Side-chain replacements in a minibinder for a Knr4/Smi1-like protein

The target is a Knr4/Smi1-like domain-containing protein from Paenibacillus.

Target sequence: MSNMQIENIQKYYGIVFPHEYLEFQREAGGKAFDVIEYGDVIDWEIRFSILDDQFIENNINMVDDVNPDPRRIIPFAWSVSSGNNYFLDYRKNSESPAVLVMDHEEAMVREDAESESETPEQAQQLLEENVREIAANFNAFIACLKARSSNPVE

Starting binder sequence: SIDYKESVRVYRAIFALLRAEKAAGMSTAGLRELTRQSLRDNGEYFGYENERQFEKKVEEVMRKLLQ

This is the structural model for those sequences.
Amino acid sequence: MSNMQIENIQKYYGIVFPHEYLEFQREAGGKAFDVIEYGDVIDWEIRFSILDDQFIENNINMVDDVNPDPRRIIPFAWSVSSGNNYFLDYRKNSESPAVLVMDHEEAMVREDAESESETPEQAQQLLEENVREIAANFNAFIACLKARSSNPVE
Amino acid sequence: SIDYKESVRVYRAIFALLRAEKAAGMSTAGLRELTRQSLRDNGEYFGYENERQFEKKVEEVMRKLLQ
Repeated sequence: MSNMQIENIQKYYGIVFPHEYLEFQREAGGKAFDVIEYGDVIDWEIRFSILDDQFIENNINMVDDVNPDPRRIIPFAWSVSSGNNYFLDYRKNSESPAVLVMDHEEAMVREDAESESETPEQAQQLLEENVREIAANFNAFIACLKARSSNPVE
Repeated sequence: SIDYKESVRVYRAIFALLRAEKAAGMSTAGLRELTRQSLRDNGEYFGYENERQFEKKVEEVMRKLLQ
């Protein structure tokens, strides 16, 4: 990733990525994590999104259809095995976004939420149920990672 | 070749089927085999690199189902 690519992404969304997230990406970029645990859920094979020229188009083509607010809820990671997606949520604190998870098995696409609703508010409520907060900020999210990456998994 | 929107829809349908069979009394072993079969039958929507990833997905679905 380059500074110009990051700046273009930030301009598109009108956000500033957390410094700690960018430092994490520089040090661990492209690596997979074998285990993350939050509450009673364990997730596998977490990959972090590449902050490149394809980032915006990939979001539009992949996760925005399940994202309750694609302009302010920004995908940053996903599980290869579960299909779950992880987002930075800028809606409450633009300087310290929270981390949300979307459960791939229970998510509803936007078109279906709209078809099942009588009002835009009902459709939005259904889409909001696709995500839940699992960490108050990126540093708290990293504390949820439980790496077993030092030894190969069988 | 993976259509993410369709994979979300397919997963939702699979999970609804599994919940209905659990409510109807299907055993845990039966639910696990149904999970495997459902994921295999819909393999065009899921991009598993190897059998280990497939089995991790089966176990993840089972964990969520049995919560």

All structures and binding effects described here are computed predictions, and none has been measured.

1. Y4I changes a tyrosine in the binder's first helix that nestles against target Met62, Val63, Met102 and His104 and hydrogen bonds to Asn85 and the Gly83 backbone. As a result of this replacement, predicted affinity decreases, and the starting design remains the parent sequence. The variant has no reliably modelled binding position. Isoleucine is hydrophobic too, but it probably lacks the reach to fill this site, and it has no hydroxyl for the hydrogen bonds.

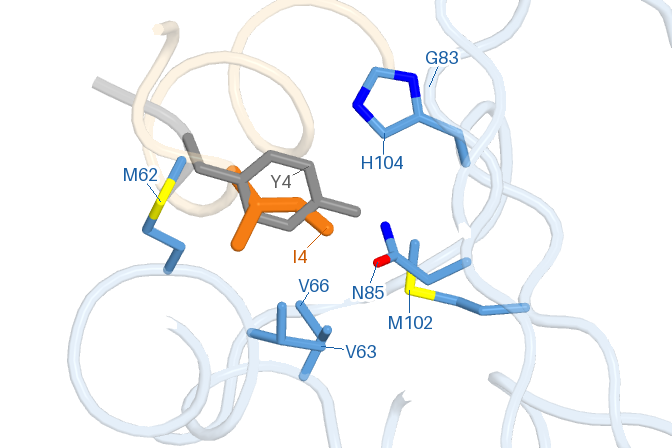
Y4I beside target Met62, Val63, Asn85, Met102 and His104, with the old side chain in gray, the new one in orange and target residues in blue. These views use one predicted model apiece and draw its polar contacts as dashes; only those that persist from model to model count as bonds in the text.

2. This trial combines Y4L, V8Y and K64Q. One turn along from binder Tyr4, Val8 touches target Val66, His104, Ala107 and Val109, while Lys64 in the binder's third helix forms salt bridges with target Asp103 and Glu105. Should these replacements be adopted, the target is predicted to be held more weakly, so they are dropped. The bound arrangement is uncertain and no single change can be blamed, although leucine shares the shortcomings of isoleucine at position 4.

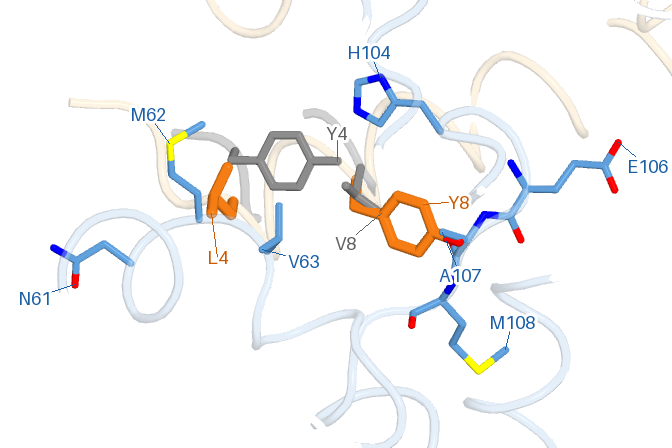
Y4L and V8Y overlaid on the parent pose, near target Met62, Val63, His104 and Ala107.

3. F15R replaces a first-helix phenylalanine that rests against target Glu105 and Glu106. The variant's predicted affinity stays about level with that of the parent sequence, which is kept. Binder Arg15 forms a salt bridge with target Glu105, but binder Arg63 loses its hydrogen bond to the target Ile42 backbone, and binder Lys64 its packing against target Asp103. The gain and the losses may simply cancel.

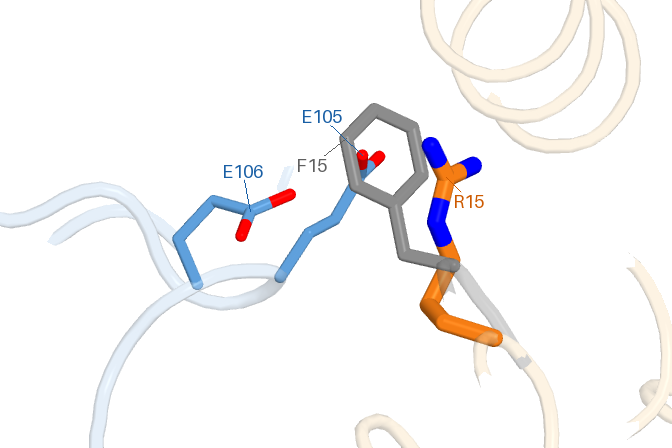
F15R beside target Glu105 and Glu106.

4. R19N alters the next turn of the same helix, where binder Arg19 makes a salt bridge with target Glu106. As a result, computed affinity decreases, and the arginine stays. No dependable complex emerges. Asparagine is short and neutral, so the likely cost is the loss of a positive charge that can reach this acidic target loop.

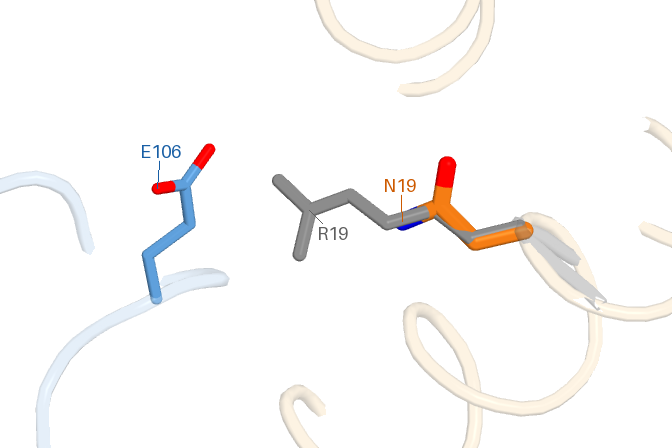
R19N overlaid on the parent pose, near target Glu106.

5. K64R exchanges one basic residue for another at the binder position that pairs with target Asp103 and Glu105. Should it be adopted, a weaker hold on the target is expected, so the parent sequence stands. The variant cannot be placed with confidence, but charge alone appears insufficient here. The broad, flat end of arginine may fit less well than the compact amino group of lysine.

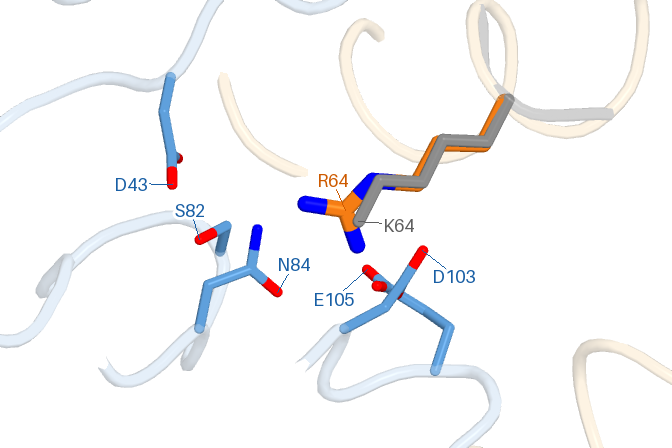
K64R overlaid on the parent pose, near target Asp43, Asp103 and Glu105.

6. R52Y, K57Q and R63Y all fall in the binder's third helix. Arg52 has no steady partner, Lys57 hydrogen bonds to the target Ser82 backbone and pairs with target Glu105, and Arg63 lies against target Ile42 and bonds to its backbone. The variant's predicted affinity sinks below that of the parent sequence, and it is set aside. Its contacts are unresolved. Removing so much positive charge opposite an acidic surface is a plausible cause, though the individual effects cannot be separated.

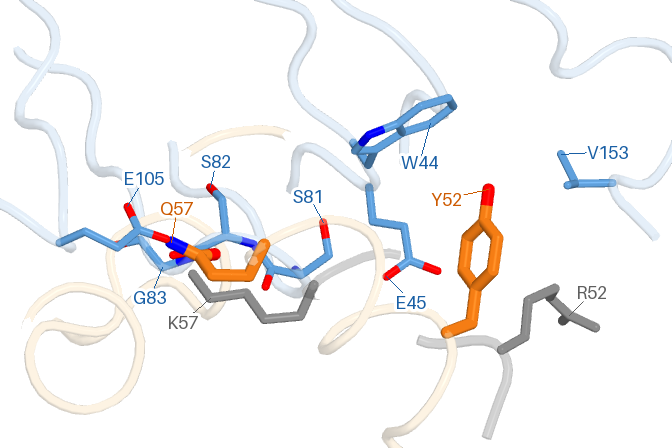
K57Q and R52Y overlaid on the parent pose, near target Trp44, Glu45, Ser82 and Glu105.

7. K57V changes only the binder lysine that links target Ser82 and Glu105. As a result of K57V, modelled affinity decreases, and lysine is retained. There is no trustworthy bound structure to inspect. Valine offers neither a charge nor a side-chain hydrogen bond donor, and its branched shape suits helices poorly, any of which could contribute.

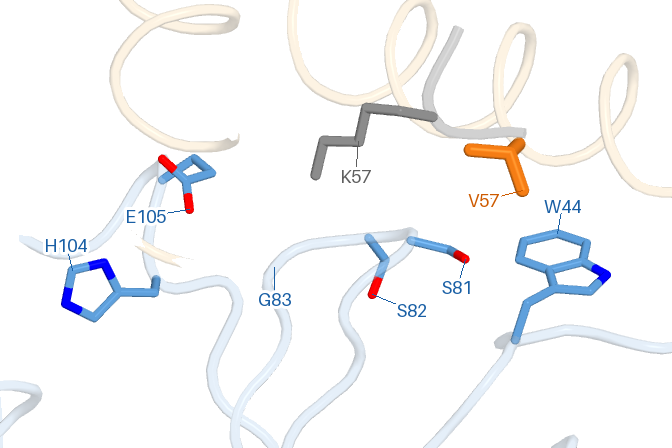
K57V among target Ser81, Ser82, His104 and Glu105.

8. R12I replaces a first-helix arginine that lies along target Met108 and hydrogen bonds to the Glu106 backbone. Should it be adopted, the target is expected to be held more weakly, so it is not kept. The variant settles into no clear position. Isoleucine could in principle touch a methionine, but it cannot donate that hydrogen bond, which suggests that arginine's length and polar tip both count.

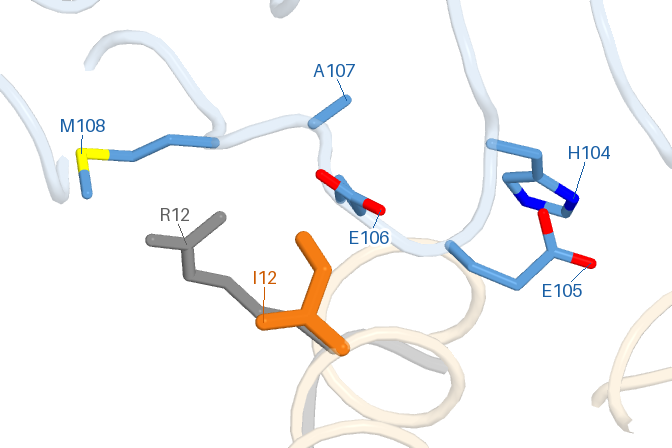
R12I overlaid on the parent pose, near target Glu106, Ala107 and Met108.

9. Y11W, K57R and R63K come together. Binder Tyr11, in the first helix, touches target His104 and Glu105, binder Lys57 engages target Ser82 and Glu105, and binder Arg63 meets target Ile42. The variant's computed affinity stays roughly level, and the parent sequence is unchanged. Trp11 keeps the tyrosine's partners, while Arg57 and Lys63 make no lasting contact. Binder Lys64 gains a salt bridge to target Glu106 as some other contacts lapse. That new pairing, along with the preserved positive charges, may offset the losses.

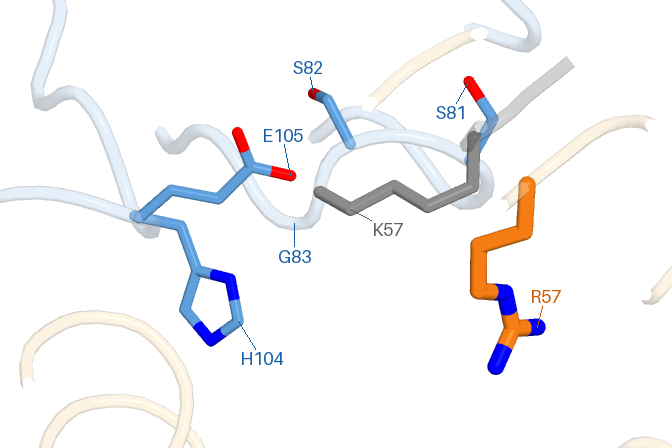
K57R among target Ser81, Ser82, His104 and Glu105.

10. K64H puts histidine in place of the binder lysine that bridges target Asp103 and Glu105. As a result, predicted affinity decreases, and the replacement is discarded. The binding geometry is left in doubt. Histidine is shorter and mostly uncharged at neutral pH. Taken with K64R, this suggests that the site favors both the charge and the slender shape of lysine.

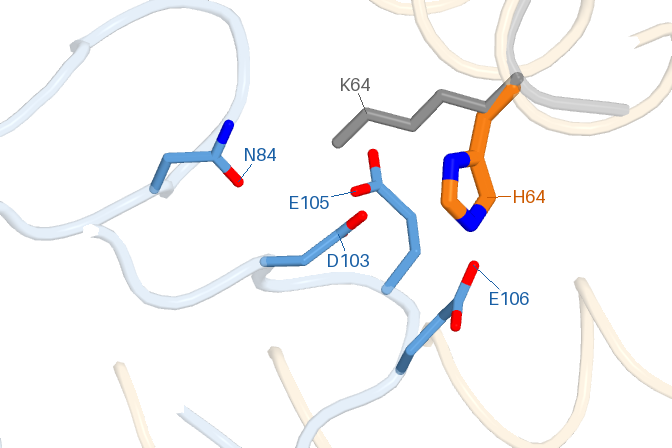
K64H overlaid on the parent pose, near target Asp103, Glu105 and Glu106.

11. This trial brings Y11M, R52E and K56Q. Binder Tyr11 sits against target His104 and Glu105, binder Arg52 has no regular contact, and binder Lys56 in the third helix leans on target Trp44 and pairs with Glu45. Should the set be adopted, the target is predicted to be held far more tightly, and this variant becomes the parent sequence. Met11 keeps the same neighbors, Glu52 forms a salt bridge with target Arg148, and Gln56 stays on Trp44 while trading its salt bridge for a hydrogen bond to target Ser81. Binder Phe46 and Gln53 also reach target His104 and Val80, respectively, though binder Lys64 loses its pairing with target Glu105. The credit belongs to the set, but the reversal at position 52 suggests that a basic spot on a largely acidic surface is worth matching.

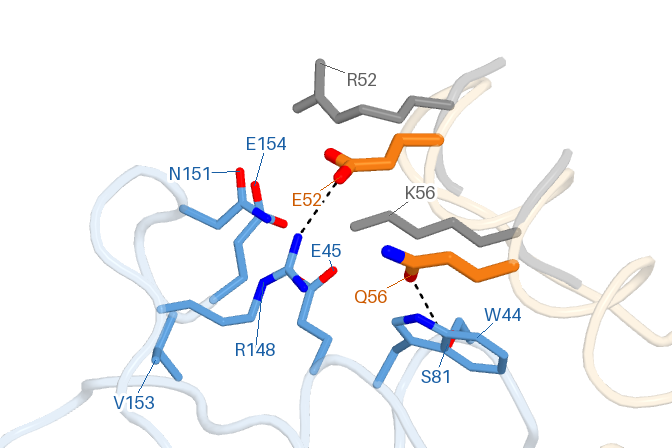
K56Q and R52E near target Trp44, Glu45, Ser81 and Arg148.

12. R9F and E49Y affect separate parts of the binder. Arg9 in the first helix touches target Val109 and forms salt bridges with Glu111 and Asp112. Binder Glu49, in a loop, pairs with target Arg47 but also lies near the like-charged Glu45. The variant's predicted affinity sinks far below that of the parent sequence, so neither replacement is kept. No convincing complex is modelled. Aromatic rings cannot reproduce the salt bridges at either site, which probably outweighs any relief from repulsion.

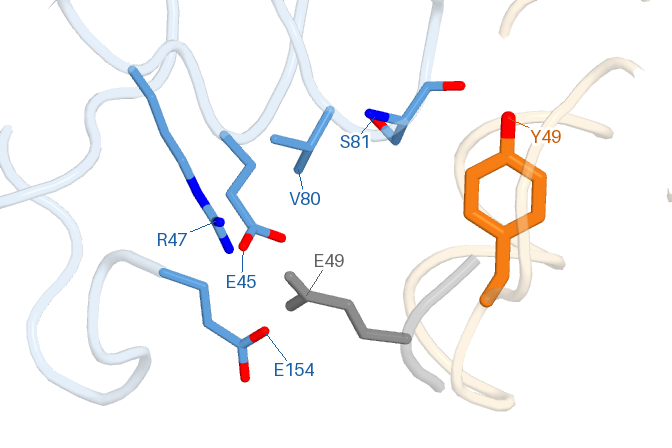
E49Y overlaid on the parent pose, near target Glu45, Arg47, Val80 and Ser81.

13. F15L, E49Q and E52Q change the binder phenylalanine beside target Glu105 and Glu106 and the binder glutamates paired with target Arg47 and Arg148. As a result of these replacements, computed affinity more or less holds, and the parent sequence stays. Leu15 touches the same residues, Gln49 has no persistent partner, and Gln52 hydrogen bonds to Arg148. Losing the attraction at position 49 may be balanced by losing the repulsion from target Glu45, and a neutral polar residue seems tolerable at position 52.

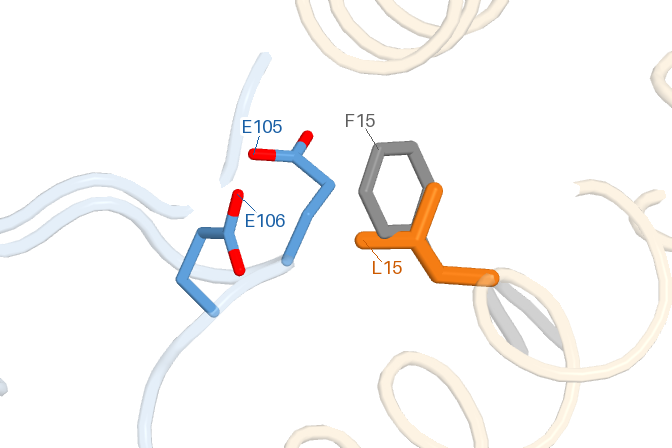
F15L beside target Glu105 and Glu106.

14. Next come S7Y, E49I and E59D. Binder Ser7 in the first helix hydrogen bonds to target His104, binder Glu49 pairs with target Arg47, and binder Glu59 in the third helix rests on target Trp44. Should they be adopted, a far weaker hold is predicted, so all are rejected. With no credible placement, the contacts cannot explain the drop. One possibility is that tyrosine is too bulky for the space serine occupies beside His104, but the other replacements may matter too.

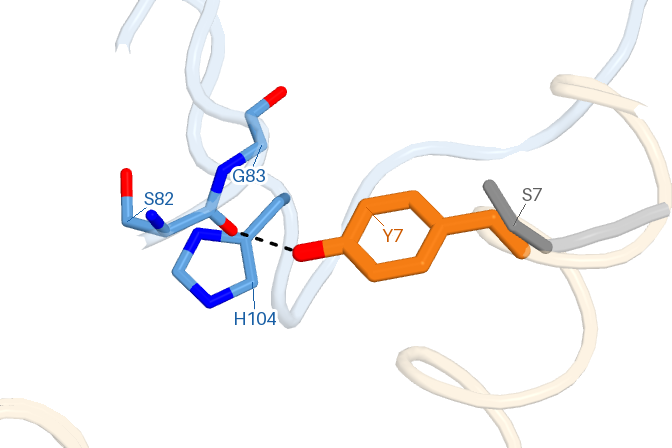
S7Y near target Ser82, Gly83 and His104.

15. I2S, R9K and K57E are made together. Binder Ile2, near the chain's start, has no stable contact, and binder Arg9 pairs with target Glu111 and Asp112. Binder Lys57 now lies against target Ser81 and Ser82, hydrogen bonding to the Ser82 backbone and to His104. The variant's modelled affinity sinks far below that of the parent sequence, which is retained. Its orientation on the target is unclear. K57E is a reasonable suspect because it puts a negative charge near target Glu105, although this trial does not isolate it.

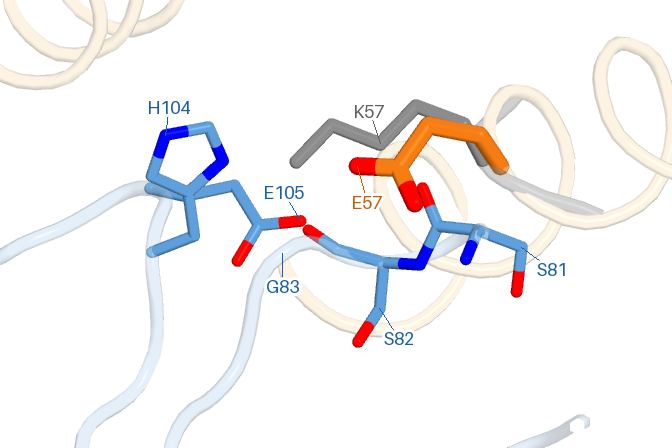
K57E overlaid on the parent pose, near target Ser81, Ser82, His104 and Glu105.

16. E60S replaces a third-helix glutamate that touches target Trp44 and Ser82, hydrogen bonds to Asn84, and sits close to the acidic Asp43, Asp103 and Glu105. As a result of E60S, predicted affinity increases greatly, and the replacement joins the parent sequence. Ser60 still touches Ser82 and now hydrogen bonds to Glu105. The backbone of binder Val61 also bonds to target Glu105, and binder Lys64 reaches target Glu106. The likeliest explanation is the removal of a negative charge from an acidic cluster: a well-connected residue can still cost more in repulsion than its contacts return.

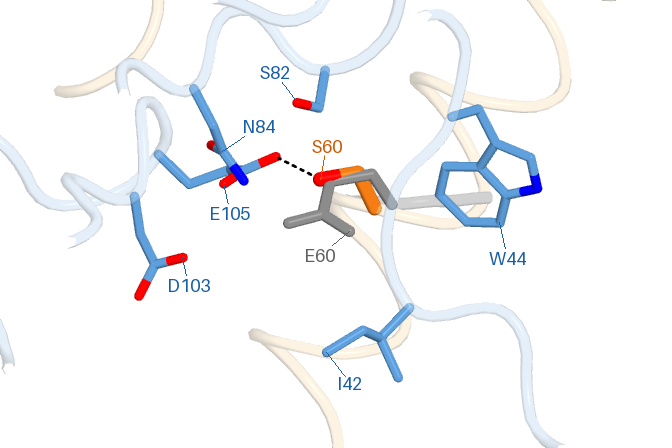
E60S among target Trp44, Ser82, Asn84, Asp103 and Glu105.

17. K57N changes binder Lys57, which in this parent sequence has a salt bridge to target Glu105 alongside its contacts with Ser81, Ser82 and His104. Should it be adopted, the target is expected to be held far more weakly, so lysine stays. Asn57 instead touches target Trp44 and bonds to the Ser81 backbone, while binder Ser60, Val61 and Lys64 each give up an interaction. Among the variants at position 57, only the one carrying arginine holds level, which points to a need for a long, positive side chain.

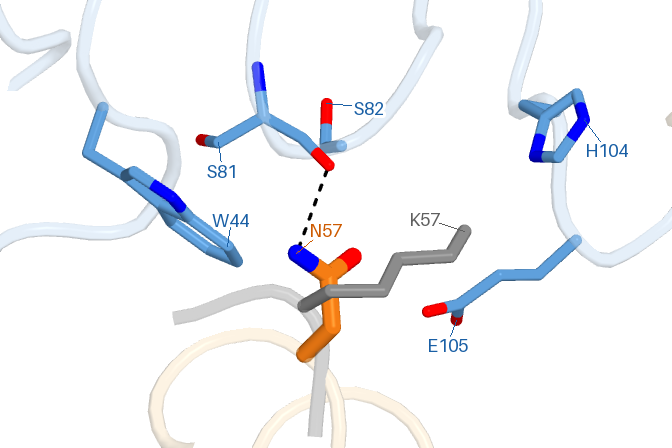
K57N among target Trp44, Ser81, Ser82, His104 and Glu105.

18. F15M and Y48F alter binder Phe15, which rests on target Glu105 and Glu106, and the binder loop residue Tyr48, which only grazes target Val80 and Ser81. The variant's predicted affinity rises above that of the parent sequence, and both replacements are carried forward. Met15 touches Glu105, Phe48 just brushes Ser81, and binder Lys64 settles against target Glu105. Meanwhile, binder Arg12 and Val61 lose their hydrogen bonds to target Glu106 and Glu105, respectively. These shifts do not explain the gain, and neither replacement is tested alone.

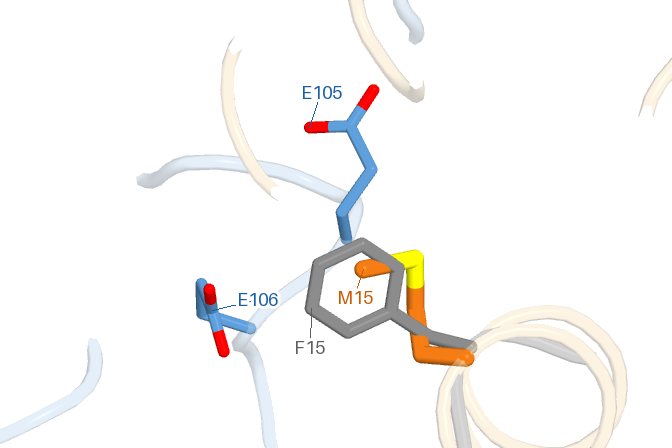
F15M beside target Glu105 and Glu106.

The best design overall comes from trial 18. It carries Y11M, F15M, Y48F, R52E, K56Q and E60S, and is predicted to bind far more tightly than the starting design.

Final binder sequence: SIDYKESVRVMRAIMALLRAEKAAGMSTAGLRELTRQSLRDNGEYFGFENEEQFEQKVESVMRKLLQ

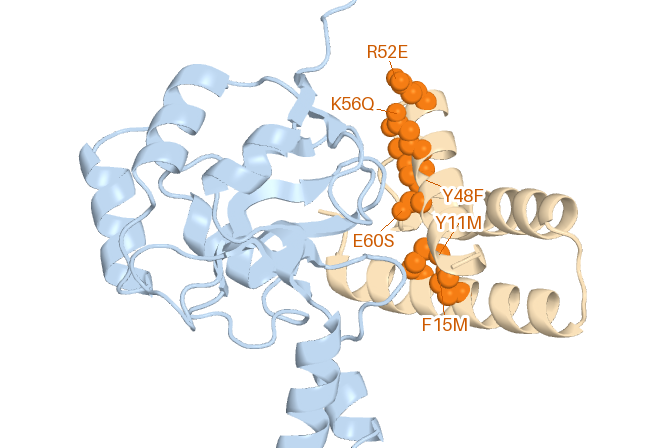
The whole final complex, with the target in pale blue, the binder in pale orange and the side chains that differ from the start as orange spheres.

On the binder's first helix, the predictions favor tyrosine at position 4, with its ring against target Met62, Val63, Met102 and His104 and its hydroxyl available to Gly83 and Asn85. They also favor arginine at positions 12 and 19, reaching the target loop from Glu106 to Met108. A small Ser7, a compact hydrophobic Val8 and a basic Arg9 look worth keeping in the binder, though that evidence comes only from combined replacements. Positions 11 and 15 are more permissive, and both hold methionine in the best design.

On the third helix, the predictions favor lysine at positions 57 and 64 with a small, neutral serine at 60, all facing the region around target Ser82, Asp103 and Glu105. Binder Glu52 opposite target Arg148 and binder Gln56 beside target Trp44 and Ser81 are favored as part of a set with Met11. The choices to avoid are aliphatic residues at binder position 4, shorter uncharged ones at 12, 19 or 57, even a conservative substitute for lysine at 64, and a negative charge pointing into the target's acidic cluster.